# Mutating a minibinder against phosphoheptose isomerase

The surface this minibinder covers on phosphoheptose isomerase has two neighboring parts. One is the face of a helix near the enzyme's N-terminus, lined with serines and charged side chains. The other is made mostly of loops, where phenylalanines sit among polar and charged residues. The 72-residue binder reaches across both with its second, third and fourth helices.

Target sequence: MNYVEKYRDETISALKSVDEEEVFSTIHILSKARDQKKRIFIMGNGGSASNASHFVNGLSQGANAKGKSRFRAMSLTDNIPNFSAYANDIGYEDVFVEQLKNLLDPGDIVIGISGSGNSNNVLNAIDYANKNNAITIGMCGFDGGKLKGMCKYPIHVKSFCMEMVEDVHLSLTHLISSYLKNEE

Starting binder: SFLDDGSASAREVKRIIKEALEEVKEAGSLDLDSFYERFSKKARELADKDPEFYEFMRNFTFDDFLELFDEQ

Predicted complex (target, then binder):
Amino acid sequence: MNYVEKYRDETISALKSVDEEEVFSTIHILSKARDQKKRIFIMGNGGSASNASHFVNGLSQGANAKGKSRFRAMSLTDNIPNFSAYANDIGYEDVFVEQLKNLLDPGDIVIGISGSGNSNNVLNAIDYANKNNAITIGMCGFDGGKLKGMCKYPIHVKSFCMEMVEDVHLSLTHLISSYLKNEE
Amino acid sequence: SFLDDGSASAREVKRIIKEALEEVKEAGSLDLDSFYERFSKKARELADKDPEFYEFMRNFTFDDFLELFDEQ
Repeated sequence: MNYVEKYRDETISALKSVDEEEVFSTIHILSKARDQKKRIFIMGNGGSASNASHFVNGLSQGANAKGKSRFRAMSLTDNIPNFSAYANDIGYEDVFVEQLKNLLDPGDIVIGISGSGNSNNVLNAIDYANKNNAITIGMCGFDGGKLKGMCKYPIHVKSFCMEMVEDVHLSLTHLISSYLKNEE
Repeated sequence: SFLDDGSASAREVKRIIKEALEEVKEAGSLDLDSFYERFSKKARELADKDPEFYEFMRNFTFDDFLELFDEQ
């Protein structure tokens, strides 16, 4: 088996590791948030910051459908001046939670993306969201880290390969957006 | 097999599997989720302090885990 075949097969295994009930729980939460006009805040670091921004596009544009309300999604990784000011003046572990303090209302949705499940800035945001009556979703990998136990609704990719975790997370955001577009 | 390479990391995975199995049996619920939860926590603890074991775990798939679970 060559490197490309091995890499592909391992990625497929990571995708198959995901509990479909976790995915459906997230779909139901987001469908309800759309109908109730709740805000959806998504965050992560590195490749998971890219996934957060991509998921926002998937919800805000990709899931648009006739006869349905629009999603109110935003990524806390996209406003670079705001992000960098909090990192510089308060601390990198606070860059997401400080933005939630400006924006979060009860019943809003907070989605933390951390392959390790132990990214402190994501954990701080999830802790704050839990304490302020938000609905928390955690997209994780590895053993789930702290994130899996802290959020109310995990999506756990069972792989210790960060690249595969990130690839599967992105794939799941497309799956979720596609379902929400075609939902009756 | 991935676990048959004779490496120290393969031996550690086999040890961790045995430990996780014993804990699941003592808890009275031998099921996939409980077994994976205990296995992956133990594997994570070792991977955090042993880079060679971490590299081994990057190549350890969920399909590999399912084969071990099915052998129980």

The structures and binding effects described here all come from a structure prediction model, so they are presumably sensible estimates, but none has been measured. Each round makes a mutation in the best design so far and is judged against that design.

## Round 1: A43→L

The binder's A43, in helix 2, only grazes the target's F160. What happens when it becomes a leucine?

The modelled interface deteriorates sharply, and the alanine stays. Leucine does rest against F160, but the binder's R44 loses its contact with that ring, and the binder's N59 loses its hydrogen bond to the target's K6. The larger side chain may gain its contact by crowding out a neighbor.

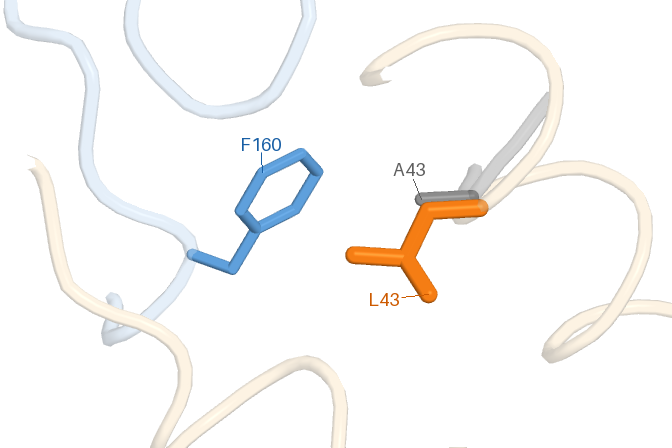
A43→L beside the target's F160, with the old side chain in gray, the new one in orange and the target in blue. These views use one predicted model apiece and draw its polar contacts as dashes; a bond that most other predictions lack is treated as absent in the text.

## Round 2: S40→E

A turn earlier in helix 2, the binder's S40 nestles against the target's D143 and F160. How does glutamate fare there?

Predicted affinity falls steeply, so serine is kept. The model can no longer place the binder with confidence. Glutamate is longer than serine and would bring a negative charge close to D143, making both crowding and repulsion plausible causes.

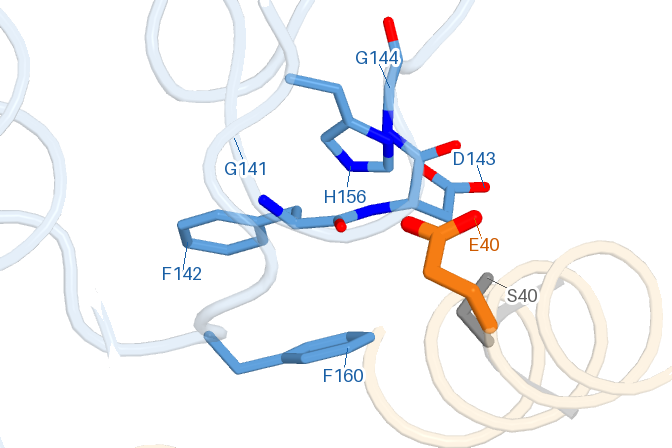
S40→E laid onto the earlier design's pose, with target residues including F142, D143, H156 and F160.

## Round 3: S40→N

What if the same serine, next to the target's D143 and F160, becomes an uncharged asparagine?

This variant is expected to be a much weaker binder and is dropped. Its position on the target is also uncertain. Charge cannot explain both results, so the simpler inference is that this spot has little room for anything larger than serine.

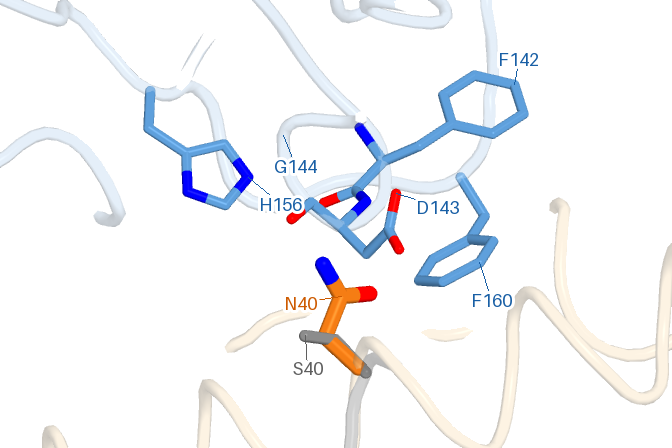
S40→N laid onto the earlier design's pose, among the target's F142, D143, G144, H156 and F160.

## Round 4: E55→D

The binder's E55, in helix 3, has no consistent contact with the target. Does shortening it to aspartate matter?

Predicted affinity is essentially unchanged, and E55 is retained. Aspartate finds no lasting partner either. A swap that preserves charge at a position without contacts probably leaves the target facing much the same surface.

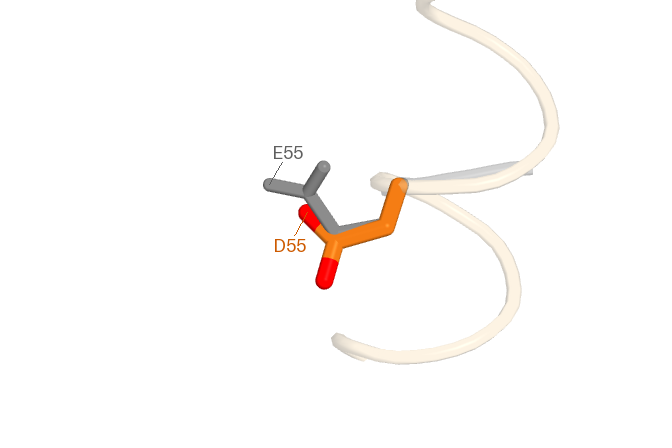
E55→D, with no target residue near enough to be drawn.

## Round 5: D63→W

In helix 4, the binder's D63 makes a backbone hydrogen bond to the target's S13. What does a tryptophan do in its place?

The variant is far inferior by the score and is set aside. No reliable binding arrangement emerges. Although the original bond involves the backbone, the side chain seems to matter too: a bulky ring may fit this polar spot poorly, and the mutation removes a negative charge near the target's K16.

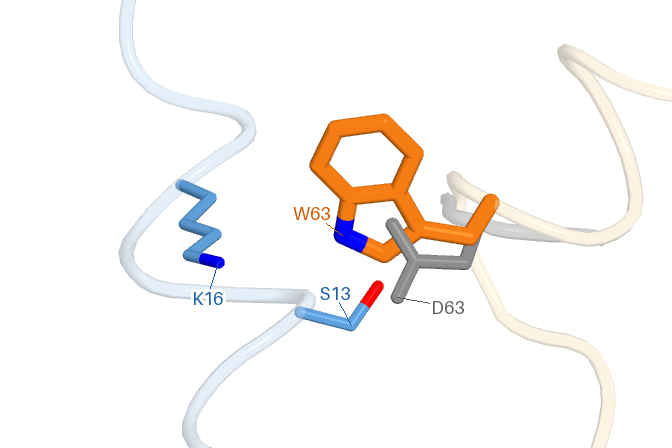
D63→W with the target's S13 and K16.

## Round 6: M57→F

The binder's M57 reaches from helix 3 to lie against the target's F160. How does phenylalanine compare?

Predicted affinity falls, so methionine remains. The new ring still meets F160, and the binder's Y54 gains a hydrogen bond to that residue's backbone. However, the binder's K41 no longer presses against the target's D143, and the bond from the binder's N59 to the target's K6 disappears. A rigid ring may force small shifts that flexible methionine avoids.

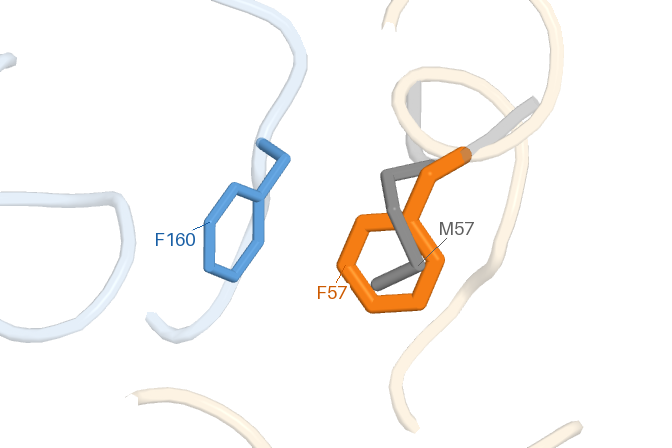
M57→F next to the target's F160.

## Round 7: R44→L

The binder's R44, in helix 2, touches the target's F142, D143 and F160, forms a salt bridge with D143, and hydrogen bonds to the backbone of the target's S116. What follows from replacing it with leucine?

The modelled interface deteriorates badly, and arginine stays. Leucine still touches D143 and F160, but the salt bridge, hydrogen bond and F142 contact are gone. Packing is also lost between binder K41 and target D143, and between binder R58 and target C161. Leucine appears to mimic part of arginine's hydrocarbon stem while lacking its reach and charged tip.

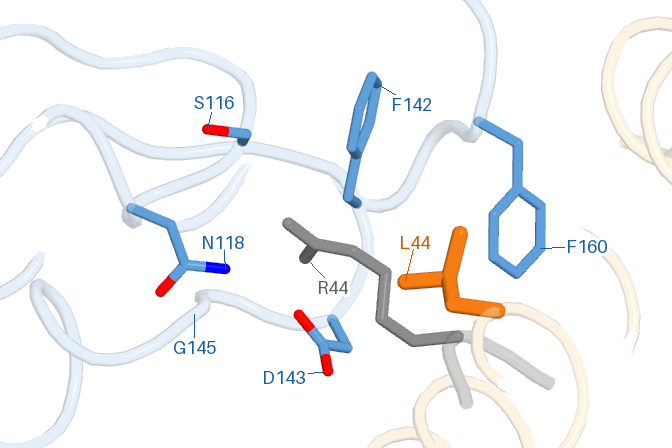
R44→L with target residues including S116, F142, D143 and F160.

## Round 8: F62→W

The binder's F62, in helix 4, lies against the target's S17 and K158 and makes a backbone hydrogen bond to its S13. What is the effect of a tryptophan here?

Predicted affinity rises, and this becomes the best design so far. W62 keeps those contacts and also reaches the target's K16, although the binder's K41 eases away from the target's D143. The broader ring probably covers more of the surface between the target's helix and its K158 loop, where the hydrocarbon parts of lysines can suit an aromatic partner.

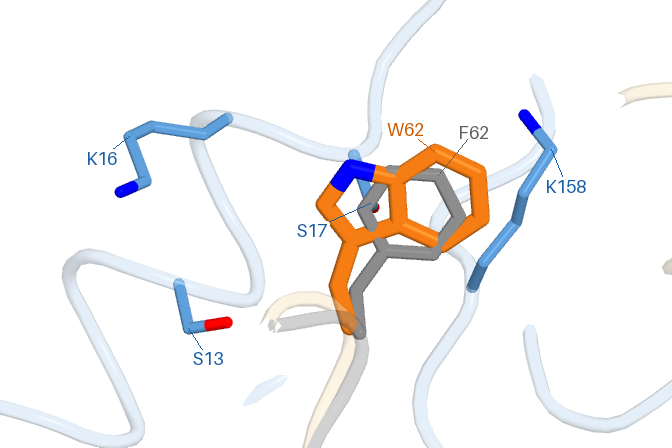
F62→W among the target's S13, K16, S17 and K158.

## Round 9: N59→H

The binder's N59, in helix 3, hydrogen bonds to the target's K6. With W62 in place, how does histidine do at this position?

The modelled interface improves, and H59 is carried forward alongside W62. Histidine lies against the target's K6 and E10, and its hydrogen bond goes to E10. Elsewhere, binder K41 settles back against target D143, and binder D63 gains a hydrogen bond to target S13. The likely advantage is that histidine offers a flat packing surface together with a polar group, which suits this charged helix face.

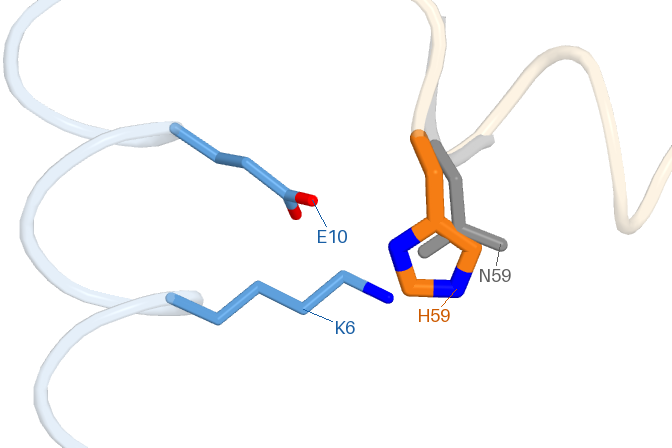
N59→H beside the target's K6 and E10.

## Round 10: L66→V

Further along helix 4, the binder's L66 makes no lasting contact with the target. Does valine change anything?

The two designs are about level by the score, so leucine is kept. Valine also stays clear of the target. The binder's D63 picks up some packing against the target's S13, with no evident benefit.

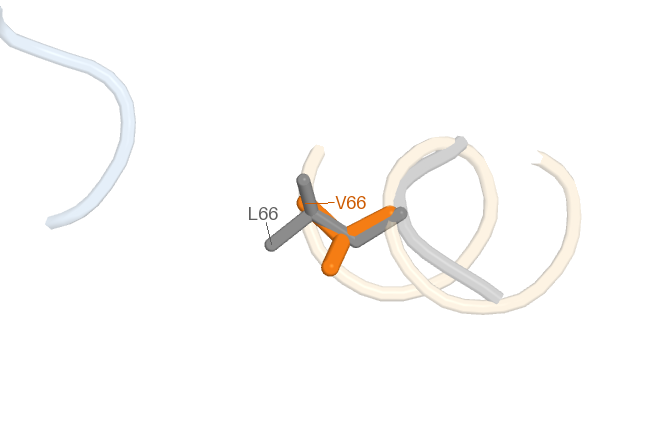
L66→V, with no target residue close enough to appear.

## Round 11: M57→A

The binder's M57 still rests against the target's F160. What happens if it is trimmed to alanine?

The result is expected to be a weaker binder and is not kept. Alanine scarcely reaches F160, and binder K41 loses its packing against target D143. Taken with round 6, this suggests that the position needs enough length to reach the ring and enough flexibility to fit around it.

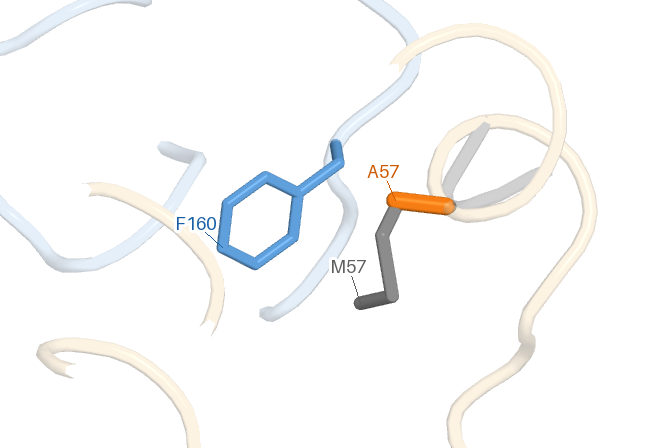
M57→A with the target's F160.

## Round 12: R44→P

In the best design so far, the binder's R44 touches the target's S116, F142, D143 and F160, with its hydrogen bond and salt bridge intact. How does proline fare in its place?

Predicted affinity falls sharply, and R44 is retained. The model finds no dependable placement for the variant. Like leucine, proline lacks arginine's reach and charge, and it may also distort helix 2 because it cannot donate a backbone hydrogen bond.

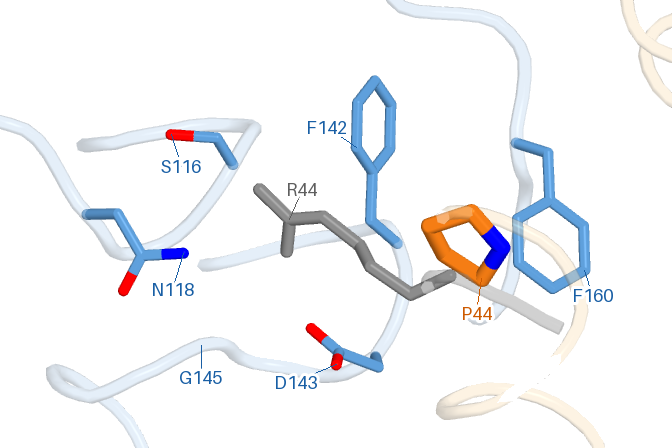
R44→P with target residues including S116, F142, D143 and F160.

## Round 13: W62→D

The binder's W62 now sits against the target's S17 and K158 and keeps the backbone hydrogen bond to its S13. What does aspartate do here?

By the score, this variant is greatly inferior, so tryptophan stays. The binding arrangement becomes uncertain. Aspartate could in principle pair with a nearby target lysine, but the order of tryptophan, then phenylalanine, then aspartate suggests that broad packing counts for more here than a complementary charge.

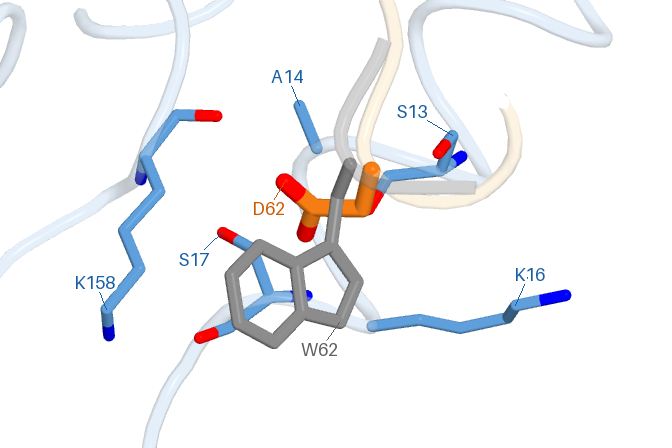
W62→D laid onto the earlier design's pose, with the target's S13, A14, K16, S17 and K158.

## Round 14: K41→R

The binder's K41, in helix 2, leans on the target's D143 and forms a salt bridge with it. How does arginine compare?

Predicted affinity holds roughly steady, and lysine remains. Arginine only brushes the target's D143 and G145, without the salt bridge. That bridge may therefore contribute little, perhaps because the binder's R44 already pairs with D143.

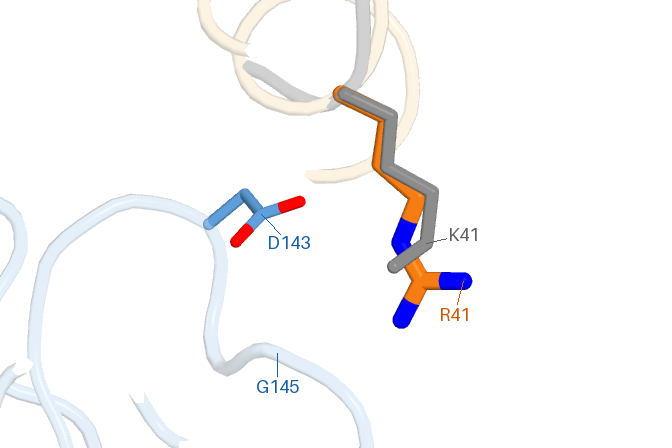
K41→R near the target's D143 and G145.

## Round 15: Y36→Q

The binder's Y36, in helix 2, lies against the target's K158. What comes of changing it to glutamine?

The modelled interface deteriorates severely, and tyrosine is kept. The model cannot settle on where the binder sits, so there are no new contacts to interpret. Glutamine probably cannot replace the flat surface that an aromatic ring offers a lysine side chain.

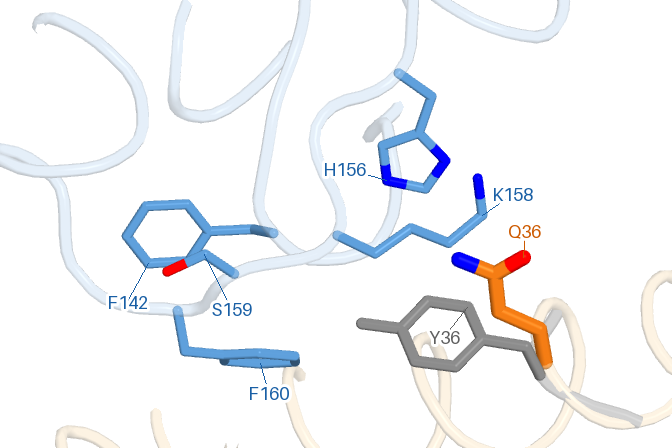
Y36→Q laid onto the earlier design's pose, with the target's F142, H156, K158, S159 and F160.

## Round 16: S40→N

The binder's S40 still sits against the target's D143 and F160. How does asparagine fare there in a design carrying W62 and H59?

As in round 3, predicted affinity falls a long way, and serine stays. The binder again has no trustworthy placement. The gains elsewhere apparently cannot offset what looks like a shortage of room at this position.

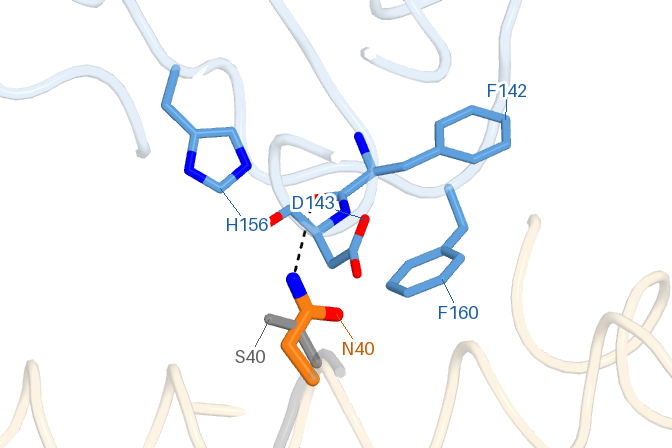
S40→N among the target's F142, D143, H156 and F160.

## The final design

The best design overall carries F62→W and N59→H. It is expected to be a stronger binder than the starting design, and its interface is predicted with confidence.

Final binder: SFLDDGSASAREVKRIIKEALEEVKEAGSLDLDSFYERFSKKARELADKDPEFYEFMRHFTWDDFLELFDEQ

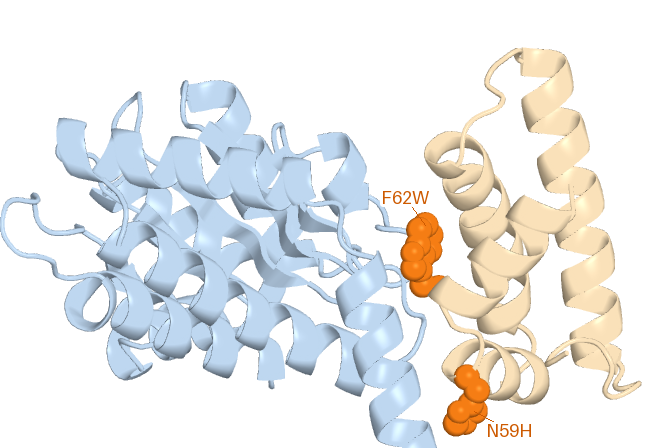
The whole final complex, with the target in pale blue, the binder in pale orange and the side chains from N59→H and F62→W as orange spheres.

## What this target wants from a binder

Around the target's F142, D143 and F160, the predictions favor a close fit. Binder position 44 does best with arginine, which combines packing, a salt bridge and a hydrogen bond. Its neighbors at 40 and 43 are best left small, as serine and alanine, while flexible methionine at 57 is preferred to both phenylalanine and alanine.

Beside the target's K158, the predictions favor aromatic rings: tyrosine at binder position 36 and tryptophan at 62. Along the target's N-terminal helix, they favor polar partners. The binder's H59 meets the target's K6 and E10, and the binder's D63 bonds to the target's S13 and, in the final model, forms a salt bridge with its K16.

The changes to avoid in the binder, by these predictions, are added bulk at 40, 43 or 63, leucine or proline at 44, and polar replacements for the rings at 36 and 62. Conservative swaps at 41, 55 and 66 make little predicted difference.